Target, a DUF2513 domain-containing protein from Limosilactobacillus equigenerosi (possibly a single domain of it): MKLNPDCIRDLLLRVEETTDFTTSATPSNFRPLLDKYSGNEILYHLKQCEQSGLIEIKFTAGYSFIIRDLTPAGHNFLANIRQIDNWSKIKDRAKKVGSFSLDVLKSIAVDVITKKLN

Starting nanobody (VHH), numbered sequentially rather than by an antibody scheme: QVQLVESGGGLVQAGGSLRLSCAASGFTGEYLVEHWYRQAPGKEREWVAAIMAEFGLIHYADSVKGRFTISRDNAKNTVYLQMNSLKPEDTAVYYCNVEGDYKEGTIRNYWGQGTQVTVSA

A model of the two together, with the target as the first chain:
């Protein structure tokens, strides 16, 4: 499946919105995103976020899940991509590089934010 | 407390059909995944099918694809296994299993007591 960076951003925003110290996110918390993304697309991108160290997730039998929280790295990446103008620039640069991998998105996001702070 | 009650098992000739039901009660959390398993005498328990209703995702073991259909009635908290084109090798006790987030993100697994399916040649 092709990586969809907007799916990644929407998932991370939803995790932030639905988790706290005593509250985990479950599939029902992602029901609003089914208007935009299929269930398989959501699961694929949650796995990508896990493999990149952005979320603390447990997959169950039958490919269901419970998300405990964003990781510290997940919070940092989300802070860098939250603003829509920055996100548009990050996506444009990732497209020019030819990759929407999370390693590429993370690197570009840091660069875009660092240039705005100067 | 949480109870799972299977029904619909019985004796059927090869090529016939049965519909199994699993009614769940006493859950206060979210249903994460519902499964059917089966166990033939002297064999290990075998996974058959799964449904994750929130995402509309359904999975089958290769041995039952195209013959069995899992479905769910959300209003009744009941999961079904429609079994068509039954073969003698489908003879087993069929169990439902529910993975549920019962409280505070704790995943719990619940098992029914099983229903016997016997397929005669």
């Amino acid at each position: 499946m092709k990586l969809n960076p907007d799916c990644i951003r929407d998932l991370l925003l939803r995790v932030e919105e639905t988790t706290d110290f005593t509250t985990s996110a479950t599939p029902s918390n992602f029901r609003p995103l089914l208007d935009k993304y299929s269930g398989n697309e959501i699961l694929y991108h949650l796995k990508q976020c896990e493999q990149s160290g952005l979320i603390e997730i447990k997959f169950t039998a039958g490919y269901s899940f419970i998300i405990r929280d964003l990781t510290p790295a997940g919070h940092n990446f989300l802070a860098n991509i939250r603003q829509i103008d920055n996100w548009s620039k990050i996506k444009d640069r990732a497209k020019k590089v030819g990759s929407f991998s999370l390693d590429v998105l993370k690197s570009i996001a840091v660069d875009v934010i660092t240039k705005k702070l100067n | 407390q949480v109870q799972l009650v299977e029904s619909g098992g019985g004796l059927v000739q090869a090529g016939g059909s049965l519909r199994l039901s699993c009614a769940a009660s006493g859950f206060t959390g979210e249903y994460l995944v519902e499964h059917w398993y089966r166990q033939a005498p002297g064999k290990e328990r075998e996974w058959v099918a799964a449904i994750m209703a929130e995402f509309g995702l359904i999975h089958y073991a290769d041995s039952v694809k195209g013959r069995f259909t899992i479905s769910r009635d959300n209003a009744k908290n009941t999961v079904y296994l429609q079994m068509n084109s039954l073969k003698p090798e489908d003879t087993a006790v069929y169990y439902c299993n529910v993975e549920g987030d019962y409280k505070e993100g704790t995943i719990r697994n619940y098992w029914g007591q099983g229903t016997q399916v016997t397929v005669s040649a």

The site comprised a target loop (T22–T26), helical residues including P27, S28, F30, R31, L34 and G39–L43, and strands joined by a turn at A61 and G62. In the starting complex, the binder's CDR1 lay against T26–S28, CDR2 reached the helices, and CDR3 met strand residues T60 and I66. All structures were predicted, and each mutation's effect was deduced from the scoring of those models rather than measured. Each trial was compared with the working design, the best obtained up to that point.

## Trial 1

D101F in CDR3 improved the modelled interface. The aspartate had only grazed target T26 and I66, whereas the phenylalanine packed against both, and binder E30 added packing on T26. An aromatic ring probably suited the threonine methyl and the aliphatic isoleucine better than a short, charged side chain did. The mutation entered the working design.

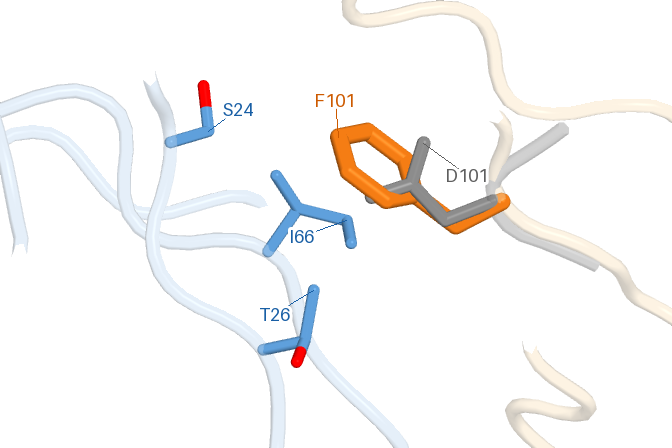
D101F near target S24, T26 and I66, with the old side chain in gray, the new one in orange and target residues in blue. Each close-up shows one of several predicted models, with close polar atoms joined by dashes; the text goes by what most predictions agree on, which may be fewer bonds.

## Trial 2

With E54D/L57T in CDR2, predicted affinity decreased. The shorter acid at 54 kept the salt bridge to target R31, while threonine at 57 retained contact with target L43 but not G39. Binder M52 gained contact with L43, but binder E30 and L32 lost hydrogen bonds to target S28 and S64, respectively. The cost could not be assigned to either mutation, and neither was kept.

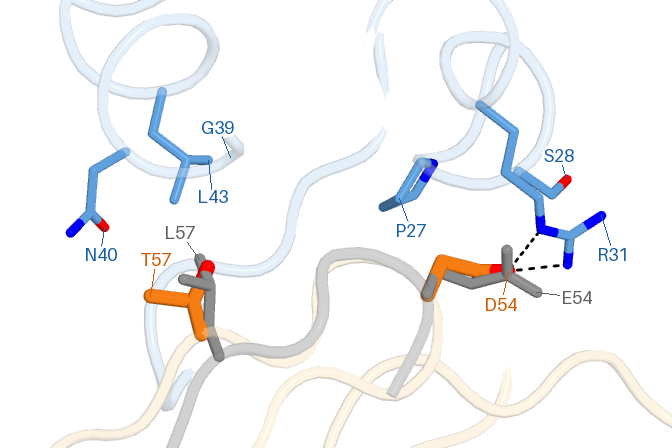
E54D/L57T with target P27, S28, R31, G39, N40 and L43.

## Trial 3

F55D in CDR2 was far inferior by the score. The phenylalanine had occupied a largely hydrophobic pocket formed by target P27, F30, L34, G39, I42, L43 and F65, and with aspartate the binder could not be placed reliably. A carboxylate would fill little of this pocket and be costly to strip of water, which plausibly explained the result. F55 was retained.

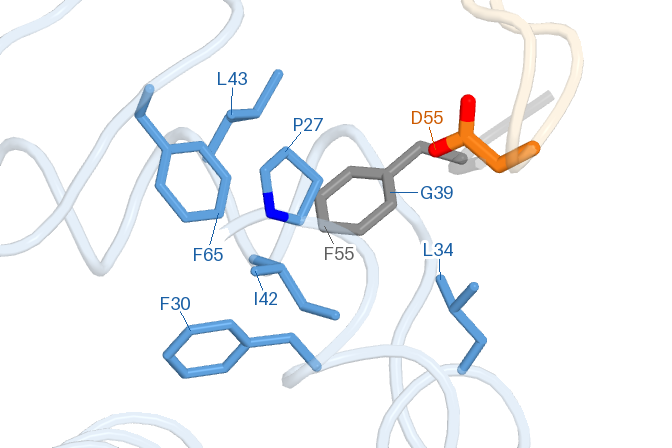
F55D, laid onto the earlier design's pose, among target P27, F30, L34, G39, I42, L43 and F65.

## Trial 4

L32Y in CDR1 left predicted affinity about the same. The leucine had packed against target P27 and I66 and made a backbone hydrogen bond to S64, while the tyrosine formed no persistent contact. Binder E30 lost its bonds to target S28, but neighboring binder Y31 settled against P27 and S28, perhaps compensating. The working design kept L32.

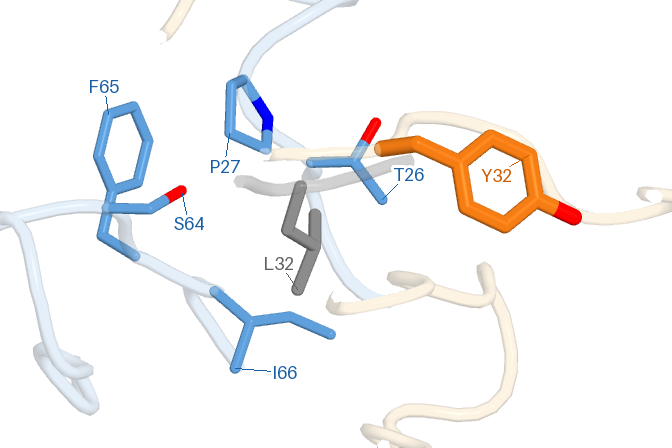
L32Y beside target T26, P27, S64, F65 and I66.

## Trial 5

The modelled interface deteriorated with E30D/F101D, which shortened a CDR1 acid and reversed the first mutation. Binder E30 had hydrogen-bonded to target T26 and S28, whereas D30 made only a backbone hydrogen bond to target R31. The restored D101 lost the packing on target I66 and scarcely reached T26. Given trial 1, removing the ring probably contributed, although the pair did not isolate either effect. Both mutations were discarded.

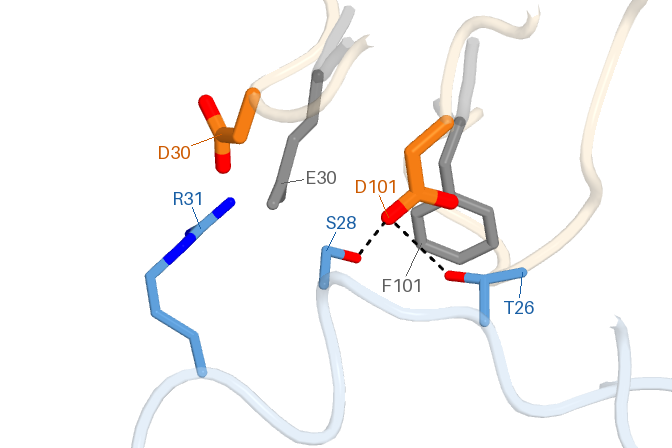
E30D/F101D, with the old binder laid onto the new pose, near target T26, S28 and R31.

## Trial 6

L32T scored about level with the working design and was not adopted. Like tyrosine, the small polar threonine made none of the leucine's contacts with target P27, S64 and I66. The binder shifted, its E30 lost hydrogen bonds to target T26 and S28, and its Y31 again moved onto P27. The leucine's contacts therefore appeared dispensable, possibly because CDR1 could rest on the target in more than one way.

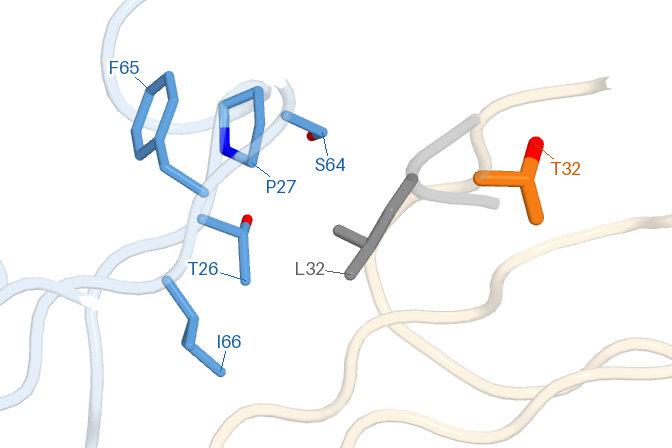
L32T beside target T26, P27, S64, F65 and I66.

## Trial 7

Predicted affinity decreased with E30F in CDR1. The glutamate had hydrogen-bonded to target T26 and S28, including the S28 backbone, but the phenylalanine only brushed these residues. New packing by binder L32 on target T26 and binder F101 on target S24 did not make up the difference. This hydroxyl-bearing patch seemed to prefer a hydrogen-bond acceptor to a nonpolar ring, and the mutation was dropped.

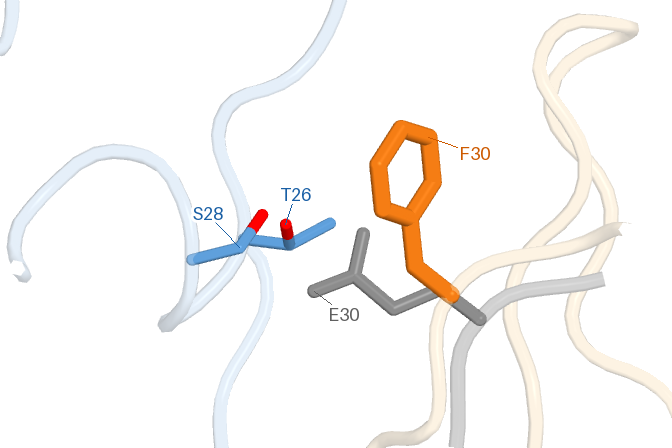
E30F next to target T26 and S28.

## Trial 8

M52E in CDR2 had no appreciable effect on the modelled interface. The glutamate preserved the methionine's packing on target P27 and S64 but not F65, and binder L32 lost its backbone bond to S64. Tolerance of a charge suggested that this position was less enclosed than 55, with the glutamate's methylene groups supplying enough contact. M52 stayed in the working design.

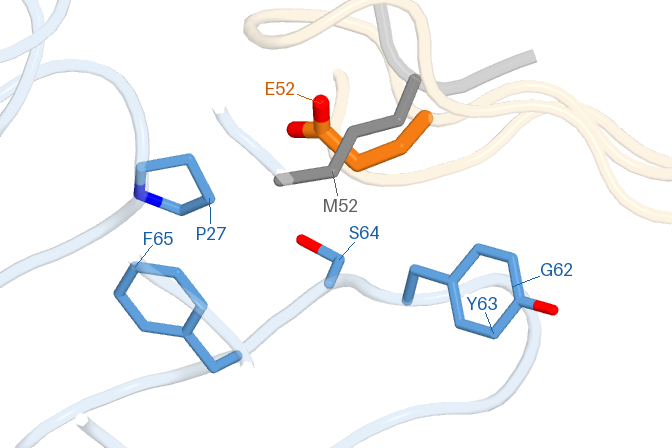
M52E with target P27, G62, Y63, S64 and F65.

## Trial 9

F55K/I107T caused a large decrease in predicted affinity. Binder F55 had filled the hydrophobic pocket and I107, in CDR3, had rested on target K58 and I66, but the variant yielded no trustworthy binding arrangement. A charge at 55 was the likelier cause in view of F55D, though a contribution from I107T could not be excluded. Neither was carried forward.

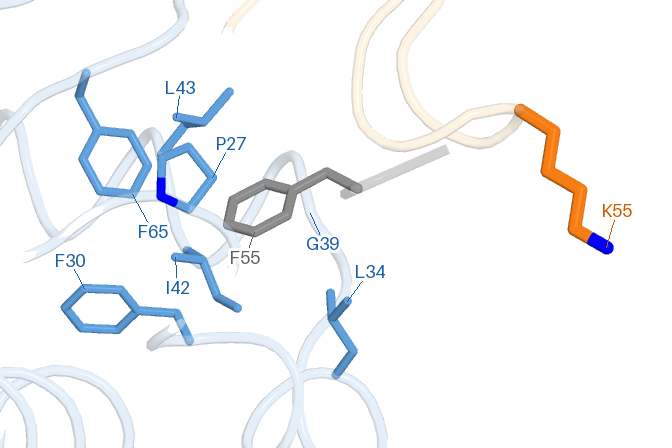
F55K, laid onto the earlier design's pose, among target P27, F30, L34, G39, I42, L43 and F65.

## Trial 10

Predicted affinity was essentially unchanged by I107Y in CDR3. The larger tyrosine did not maintain the isoleucine's packing on target K58 and I66, and binder E99 lost its hydrogen bond to target T60. That these losses cost so little suggested that they were secondary contacts. The working design retained I107.

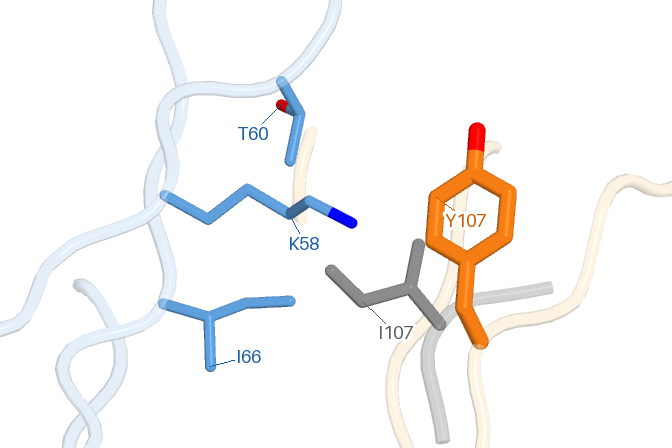
I107Y near target K58, T60 and I66.

## Trial 11

E30L/L57T, spanning CDR1 and CDR2, was inferior by the score and was set aside. Leucine at 30 could not replace the glutamate's hydrogen bonds to target T26 and S28 and made no stable contact. Threonine at 57 preserved packing on target G39 and L43. The loss at 30 echoed E30F, but L57T had now appeared in two inferior pairs and might also have contributed.

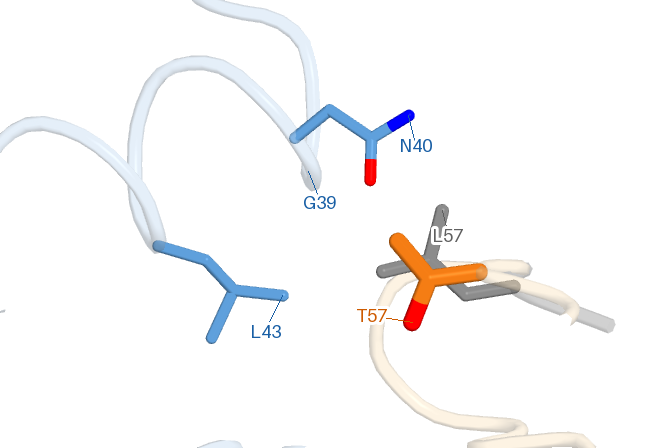
L57T with target G39, N40 and L43.

## Trial 12

E30D alone improved the modelled interface greatly and joined the working design. The aspartate still hydrogen-bonded to target T26 and S28, although the bond to the S28 backbone was lost. The binder shifted, bringing its Y31 onto target P27 and S28 and its framework residue W47 onto target A61, while binder L32 released target S64 and I66.

The shorter acid may have allowed a better overall fit while preserving the polar contacts. This variant differed from that of trial 5 only in having F101, so the earlier deterioration was attributable to losing the phenylalanine.

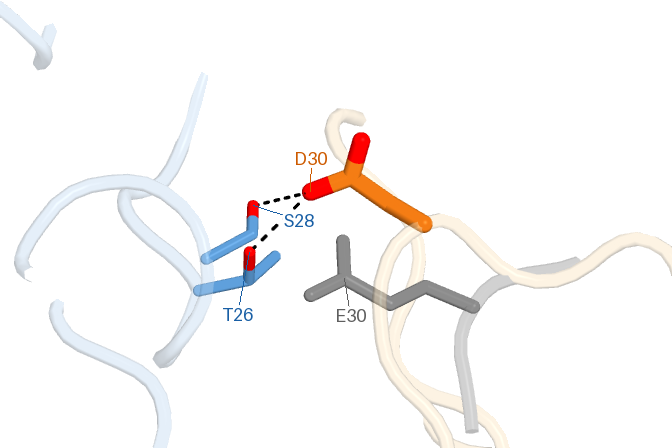
E30D next to target T26 and S28.

## Trial 13

Predicted affinity increased with E54D/K103R, and both mutations were carried forward. In CDR2, D54 kept the salt bridge to target R31 but lost the glutamate's packing on it. In CDR3, K103 had made only a backbone-to-backbone hydrogen bond with target S24. Arginine preserved that bond, added hydrogen bonds to the backbone of target T18 and S24, and packed on T23.

A guanidinium group, with several donors, is well suited to exposed backbone carbonyls. Binder L57 also gained contact with target L43, however, and neither mutation was tested alone, so the credit remained shared.

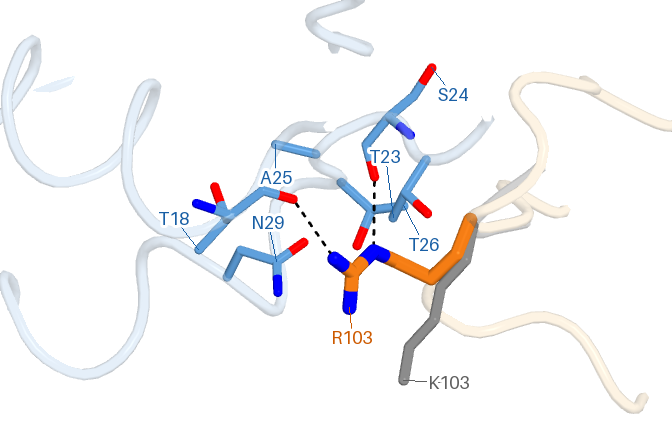
K103R with target T18, T23, S24, A25, T26 and N29.

## Trial 14

D54N in CDR2 made the modelled interface deteriorate. The asparagine lay against target R31 but could not form the aspartate's salt bridge, and binder F55 exchanged contact with target L34 for I42 and F65. Because the two side chains are nearly the same size, the result pointed to the value of a negative charge opposite R31. D54 was kept.

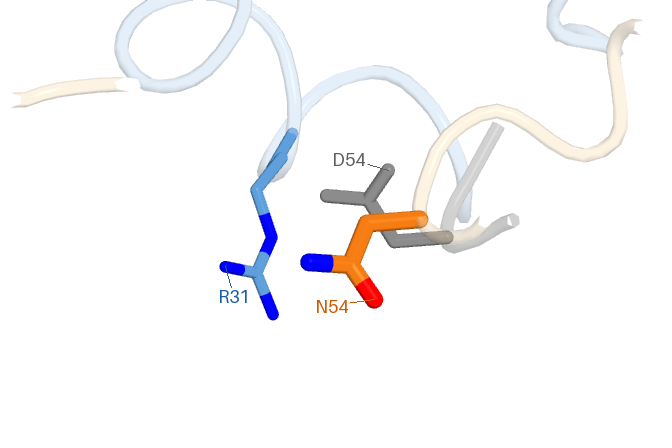
D54N opposite target R31.

## Trial 15

A50H in CDR2 was inferior by the score. The alanine had only just reached target G62, whereas the histidine hydrogen-bonded to its backbone and packed on G62 and Y63. However, binder W47 lost its contacts with target A61 and G62. The bulkier residue may have displaced the tryptophan from the turn, costing more than it added, and the mutation was not retained.

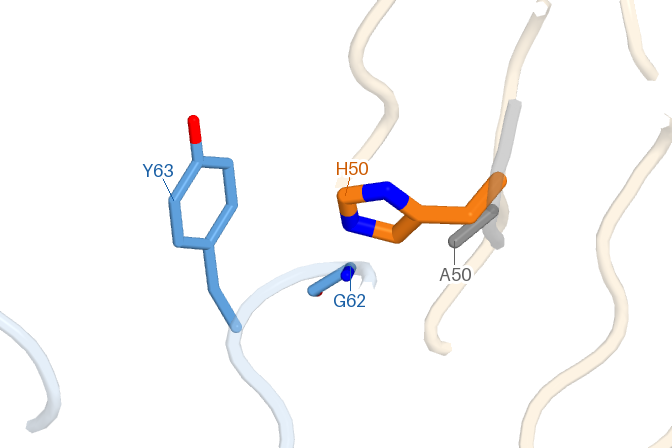
A50H against target G62 and Y63.

## Trial 16

With Y31Q/G105N, the modelled interface deteriorated sharply. In CDR1, glutamine lost the tyrosine's packing on target P27 and S28. In CDR3, asparagine added hydrogen bonds to target S24 and the T22 backbone, where glycine had made little contact. The binder shifted, so that its L32 returned to target S64 and I66 and its W47 left target A61, partly undoing the arrangement from trial 12. Loss of the aromatic ring or of glycine's flexibility could have been responsible, and both mutations were discarded.

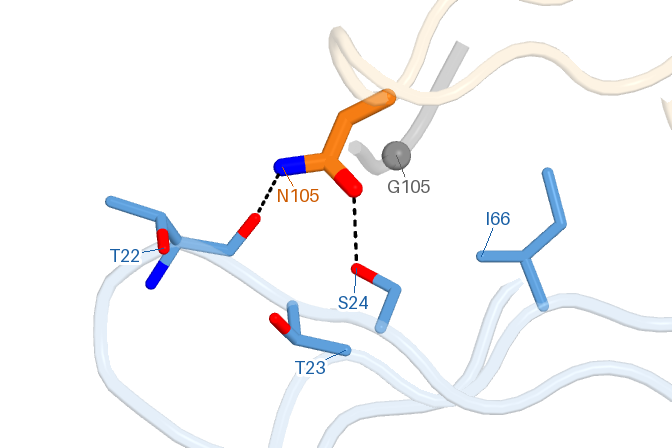
G105N near target T22, T23, S24 and I66.

## Overall best design

The design from trial 13, E30D/E54D/D101F/K103R, was the best overall. It was far superior to the start by the score, and its interface was predicted with confidence.

Final sequence: QVQLVESGGGLVQAGGSLRLSCAASGFTGDYLVEHWYRQAPGKEREWVAAIMADFGLIHYADSVKGRFTISRDNAKNTVYLQMNSLKPEDTAVYYCNVEGFYREGTIRNYWGQGTQVTVSA

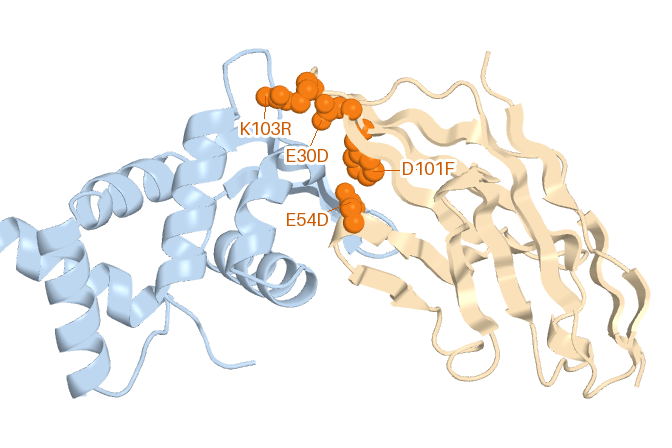
The whole final complex, with the target in pale blue, the binder in pale orange and side chains differing from the start as orange spheres.

The predictions favored two aromatic anchors on the binder: F55 in the pocket lined by target P27, F30, L34 and G39, and F101 across target T26, T60 and S64–I66. Around these, they favored a short acid at binder 30 for target T26 and S28, and a negative charge at 54 for target R31. Arginine at 103 against the target backbone at T18 and S24, and tyrosine at 31 on target P27, also appeared favorable, though the evidence came from paired mutations. Binder positions 32, 52 and 107 tolerated the single substitutions tried.

The models argued against a charge at binder 55, aspartate at 101, a nonpolar residue at 30 and a neutral amide at 54. They also disfavored histidine at 50, whose added contacts came at the expense of binder W47 on the target's A61–G62 turn.